Side-chain choices in a minibinder against a Cytobacillus MobA-like protein

The target, a MobA-like NTP transferase domain-containing protein from Cytobacillus (possibly one domain of it): MRNLSTNHHKRPIKAIILAAGLSTRMGRSKQLLPFKGVTMLHYVIEQVLKLHCKEVIAVIGHDAVTIMEEIKINDPSFSWAYNSDYANGQSSSLYKGLTQVAFPKEDALVFLGDTPFIEKETSEMIIQRGQQLARDKNHPISIRPSYDQTPGHPVYFANINNTMIQSIQQQSGKNFIQTIPYKEEIAVNDRGILLDIDTIKEYEKLK

The starting 78-residue minibinder: MTEPEKAAEAFEKLLGQHLKRAATRLMEAYREKDLGSEEGIEELEEAVRVTAKDTAEFLHEFIKLLEIGRAKEEAKRQ

Computed backbone of the complex, before any changes:
Amino acid sequence: MRNLSTNHHKRPIKAIILAAGLSTRMGRSKQLLPFKGVTMLHYVIEQVLKLHCKEVIAVIGHDAVTIMEEIKINDPSFSWAYNSDYANGQSSSLYKGLTQVAFPKEDALVFLGDTPFIEKETSEMIIQRGQQLARDKNHPISIRPSYDQTPGHPVYFANINNTMIQSIQQQSGKNFIQTIPYKEEIAVNDRGILLDIDTIKEYEKLK
Amino acid sequence: MTEPEKAAEAFEKLLGQHLKRAATRLMEAYREKDLGSEEGIEELEEAVRVTAKDTAEFLHEFIKLLEIGRAKEEAKRQ
């Protein structure tokens, strides 16, 4: 296993975990639901850290103080970013996250904090393709996996300019991706790119 | 701890992380620019200006976080 505090990709990557959402279950923020011996968001952070990006930044908002109290990450590549506008939807958190990335010298890899089932191999495949394409092209690109023709996360972004970043606040994350001139979806055999914690717990109850 | 005290501790950590990122960006700009040239100096000065603006906006977040902490504390007493 490589050093978790050092980026080993040719193009430096900042991994962004979007976790500012308002969702609660049984009086707790969804980010803090028990999962695999820790909380869901903690688990997602640890999986993303295994990808050896330059930085891993979790964008939090709702319940941020409690989240920071309960989730302790001992890795120098990890940090929090606070989004006070979290009530305005996920696009404000995407905006906050992407402003942390020094395009075009750095690329972004965007995860959702409530989708803990993504296979490491899927994320590595997206990274490999994004690194290759960004070397060959100078215009904005996005790359994401699809399962059964439905796109999911993580999403790799390269060469996103300031005008595009400013536009995020006035549209959805889905609409933002539609504005990117080069979009690629990679078919994967990983249903986990679509499964959030609520979806899998609901299916487990139906067994 | 009271909710405002918890909010202050969270802010202190967020501030430390913000300042570390800001310093890293300024040092990267310093290393990349030819400070013997007018263009290099102007580019570093722009990085400083952007960093100062971002930091001012970040410090306003502290007030919002404290207000949330105070509201939570009042709710506990009612």

The site centered on target strand residues S79 to Y82 and a neighboring helix carrying V65, M68 and E69. Binder helix 1 ran across both, while helix 2 met target Y82 and S84. All structures and outcomes here were computed from predicted interfaces, and none was measured. Each mutant was built on the current lead, initially the starting design.

Mutant 1 combined L14->R and Q17->M in binder helix 1. L14 had rested against target M68, W80 and Y82, while Q17 touched target S79 and hydrogen-bonded to the W80 backbone. For this binder, the pair was predicted to hinder binding severely, and it was dropped. No reliable pose emerged. Burying a charge and losing a hydrogen bond could both have contributed.

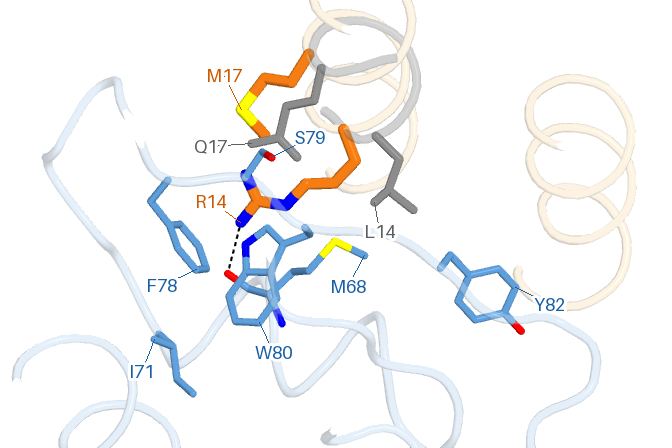
L14->R and Q17->M, with old side chains gray, new ones orange and target residues blue, including M68, S79, W80 and Y82. These views use one predicted model apiece and draw its polar contacts as dashes; the text goes by what most predictions agree on, which may be fewer bonds.

Mutant 2 carried K64->M in helix 2, where the lysine had touched and hydrogen-bonded to target S84. This tended to leave predicted binding alone, so K64 stayed. Methionine kept the packing without the hydrogen bond, suggesting that the bond was worth little.

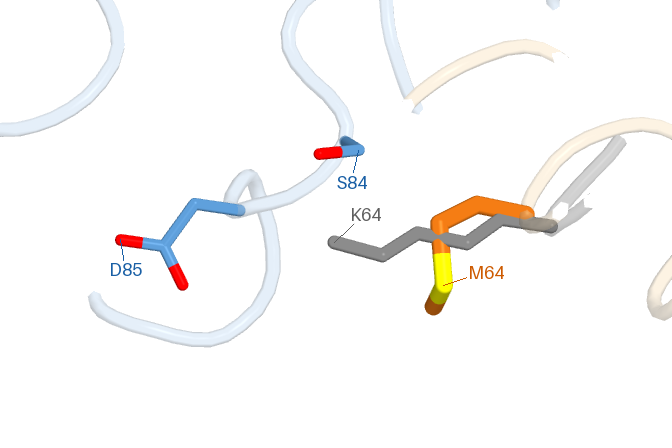
K64->M beside target S84 and D85.

Mutant 3 put L14->Q at the binder's contact with target M68, W80 and Y82. Per the model, it probably lowered affinity, and it was not kept. The complex could not be placed with confidence, but a polar amide plausibly made a poor partner for those hydrophobic side chains.

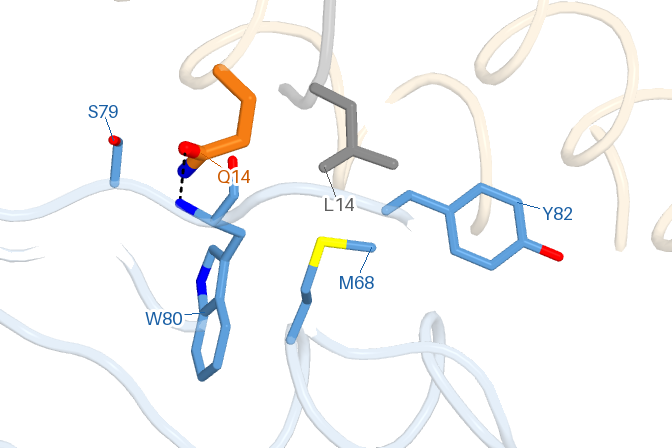
L14->Q with target M68, S79, W80 and Y82.

Mutant 4 made A10->Y in helix 1, where alanine had sat against target V65 and M68. Compared with the current lead, the variant was predicted to bind more weakly, so A10 remained. Its pose was uncertain, though the space may have been too tight for a ring.

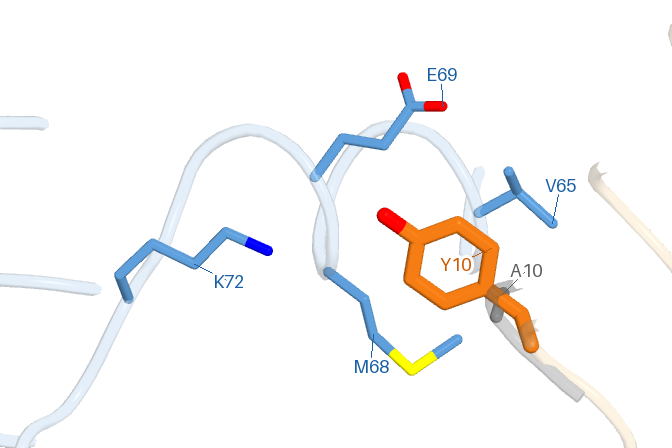
A10->Y near target V65, M68, E69 and K72.

Mutant 5 tried L14->F, again facing target M68, W80 and Y82. The mutation greatly hindered modelled binding and was discarded. There was no dependable pose to inspect. Since phenylalanine is also hydrophobic, size and shape probably mattered here too.

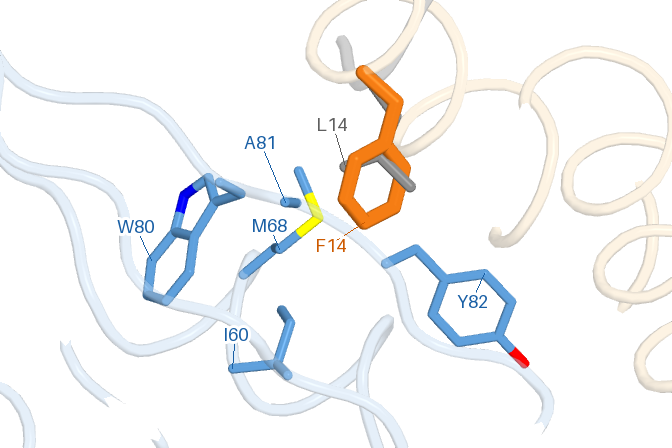
L14->F among target residues including M68, W80 and Y82.

Mutant 6 paired Q17->L with K20->W in helix 1. Q17 had contacted target S79 and the W80 backbone, whereas K20 had no consistent partner. Together they tended to make predicted binding far worse, and neither was retained. The binding geometry was unresolved. Leucine cannot supply glutamine's hydrogen bond, but the added tryptophan may also have interfered.

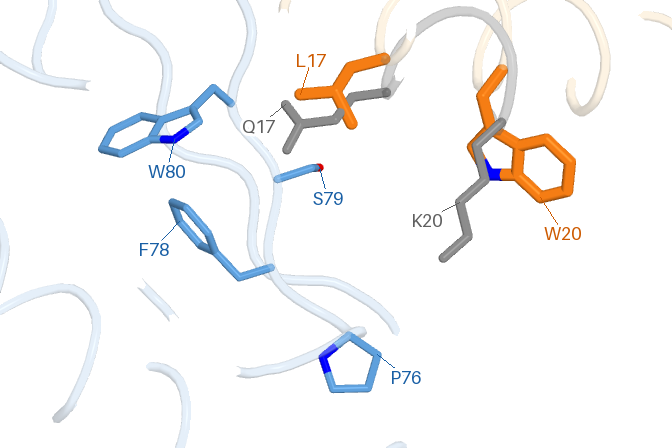
Q17->L and K20->W with target P76, F78, S79 and W80.

Mutant 7 combined R21->K in helix 1 with E61->D in helix 2. R21 had hydrogen-bonded to target S79, Q100 and the W80 backbone, while E61 touched target Y82 and bonded to S84. Per the model, the pair probably boosted affinity, and this became the current lead. K21 kept only the Q100 bond. D61 preserved the glutamate's contacts, adding a hydrogen bond to the target S84 backbone and a salt bridge to target K96. The shorter acid may have fitted well enough to outweigh the losses, though this comparison could not separate the mutations.

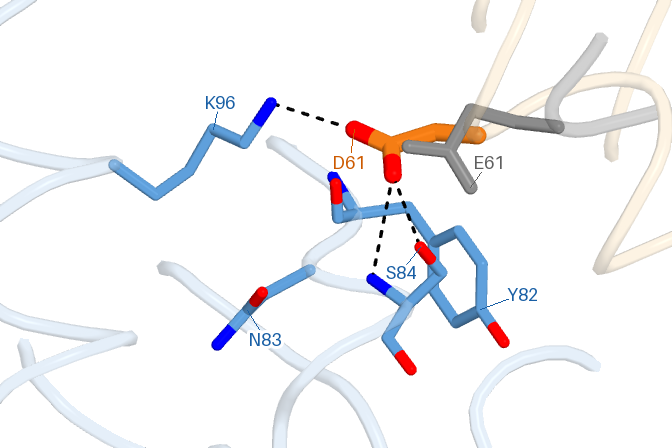
E61->D with target Y82, N83, S84 and K96.

Mutant 8 made F62->L in helix 2, where phenylalanine had no lasting target contact. The variant and the current lead were predicted to bind about equally, so the lead was unchanged. Leucine only grazed target Y82, perhaps too lightly to matter.

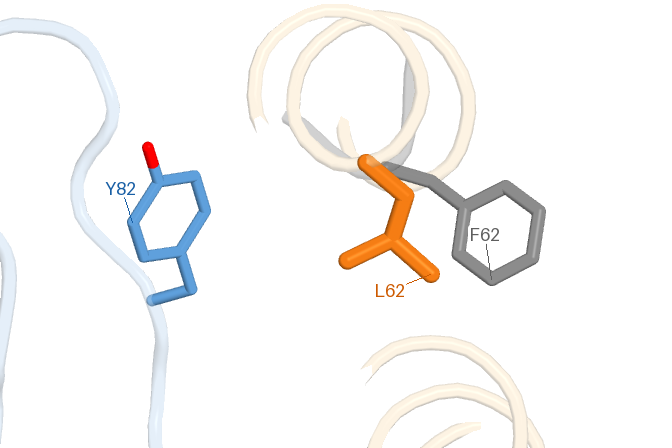
F62->L beside target Y82.

Mutant 9 applied K21->R to the binder lysine that had hydrogen-bonded to target Q100. For this binder, arginine helped predicted binding greatly and was carried forward. It regained the bonds to target S79 and the W80 backbone, kept Q100 and lay against I57. Binder R25 also engaged target T99 and A102. Arginine's branched tip probably bridged partners that lysine could not reach together. This lead differed from the start only by E61->D, which supported a benefit from that mutation too.

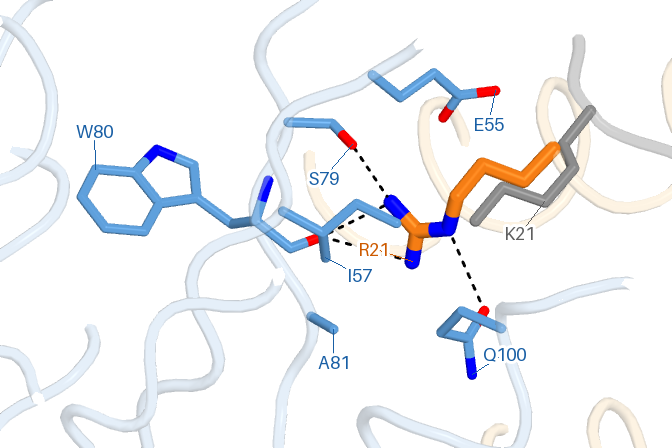
K21->R with target residues including I57, S79, W80 and Q100.

Mutant 10 introduced K6->R early in helix 1, where lysine had just brushed target V65 and E69. It tended to improve computed binding and joined the current lead. Arginine packed against target V65, hydrogen-bonded to T66 and formed a salt bridge with E69. Its longer reach likely secured this end of the helix.

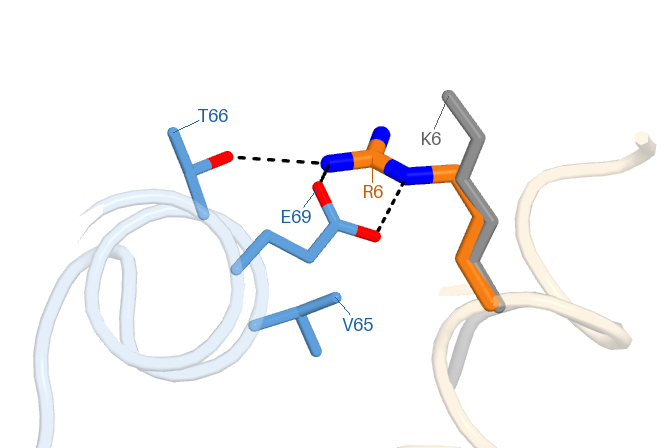
K6->R facing target V65, T66 and E69.

Mutant 11 carried F58->T in helix 2, where the ring had made only glancing contact with target K96. Per the model, affinity probably fell sharply, so F58 stayed. Threonine had no steady partner, and binder R21 and R25 lost their hydrogen bonds to the target backbone. The ring's own contact hardly explained so large an effect. It may have supported the packing of the binder's helices.

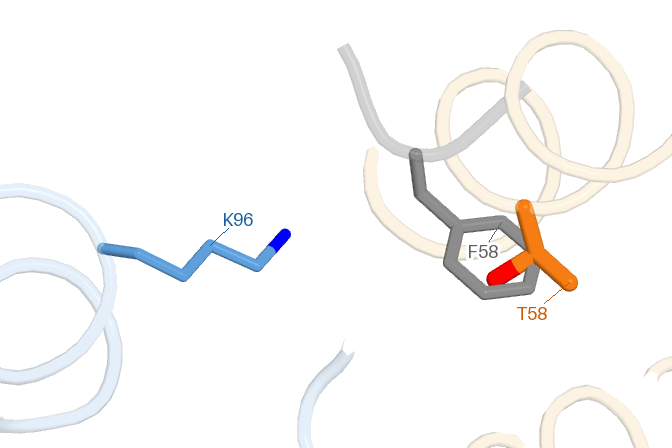
F58->T near target K96.

Mutant 12 combined R6->S and K13->R in helix 1. R6 had engaged target V65, T66 and E69, while K13 lay on target M68, near the like charge of K72. The variant was predicted to bind far more weakly than the current lead and was set aside. S6 scarcely reached target E69, R13 had no stable contact, and the binder shifted, taking L14 off target M68 and Y82. Losing the R6 anchor was a plausible cause, but neither mutation was tested alone.

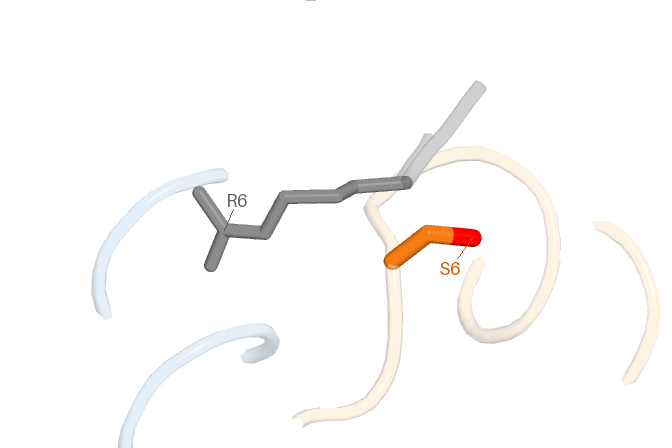
R6->S with the old binder overlaid on the new pose and no target residue close enough to draw.

Mutant 13 made L14->V against target M68, W80 and Y82. This strongly hindered modelled binding, and leucine was retained. Valine still touched M68 and W80 but missed Y82, and binder R21 lost its bond to the target W80 backbone. Taken with the other substitutions here, this suggested a need for both leucine's hydrophobicity and its shape.

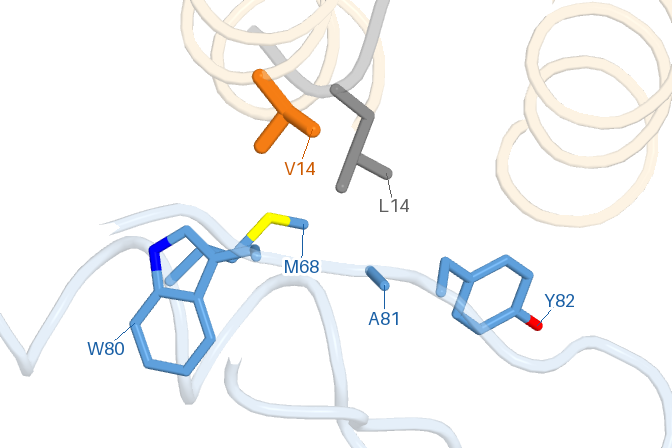
L14->V with target M68, W80, A81 and Y82.

Mutant 14 paired K33->A in a binder loop with F62->L in helix 2. K33 had sat near the like-charged target K105, and F62 had no regular partner. The pair tended to improve predicted binding, and both were kept. Alanine made no steady target contact, while L62 settled against target Y82. Because F62->L had been neutral in an earlier lead, relief of charge repulsion was a likely contributor, although the firmer leucine contact may also have counted.

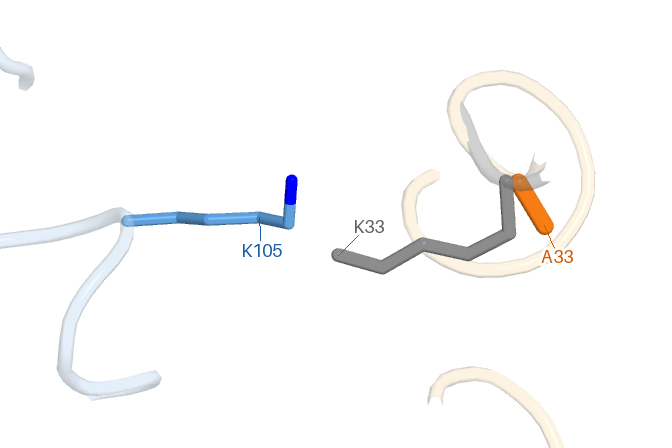
K33->A near target K105.

Mutant 15 combined K13->W and L62->W, replacing binder residues that had rested on target M68 and Y82, respectively. Per the model, the pair probably lowered affinity substantially, and it was rejected. W13 touched target M68, S79 and W80, but W62 lost Y82, and binder Q17 and R21 both lost their bonds to the target W80 backbone. The extra bulk may have pushed those polar contacts apart.

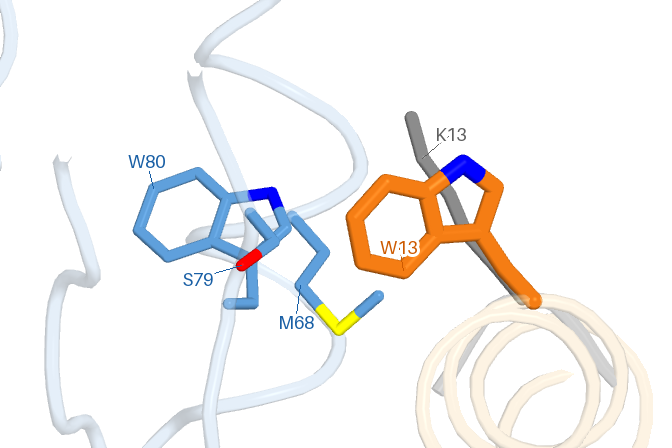
K13->W with target M68, S79 and W80.

The best design overall was mutant 14, carrying K6->R, K33->A, E61->D and F62->L, with predicted binding far better than the start's.

Its sequence: MTEPERAAEAFEKLLGQHLKRAATRLMEAYREADLGSEEGIEELEEAVRVTAKDTAEFLHDLIKLLEIGRAKEEAKRQ

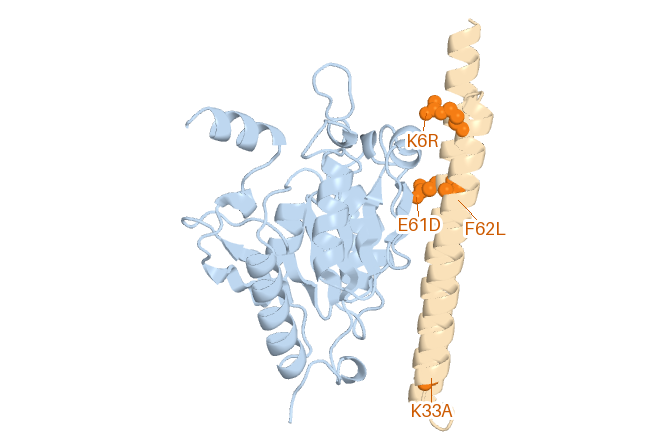
The final complex, with the target pale blue, the binder pale orange and side chains that differ from the start as orange spheres.

Against this target, the predictions favored a closely fitted hydrophobic center, with binder L14 on target M68, W80 and Y82 and a small alanine at binder position 10. Beside it, binder Q17 and R21 hydrogen-bonded to the target W80 backbone, with arginine strongly preferred to lysine at 21, although Q17 was never changed alone. Toward the edges, the predictions favored arginine at 6 for target T66 and E69, and aspartate at 61 for target S84 and K96. They also favored keeping binder F58 and combining an uncharged residue at 33 with leucine at 62, while position 64 accepted lysine or methionine. They disfavored charged, polar, larger or smaller replacements for L14, tyrosine at 10, threonine at 58 and paired tryptophans at 13 and 62.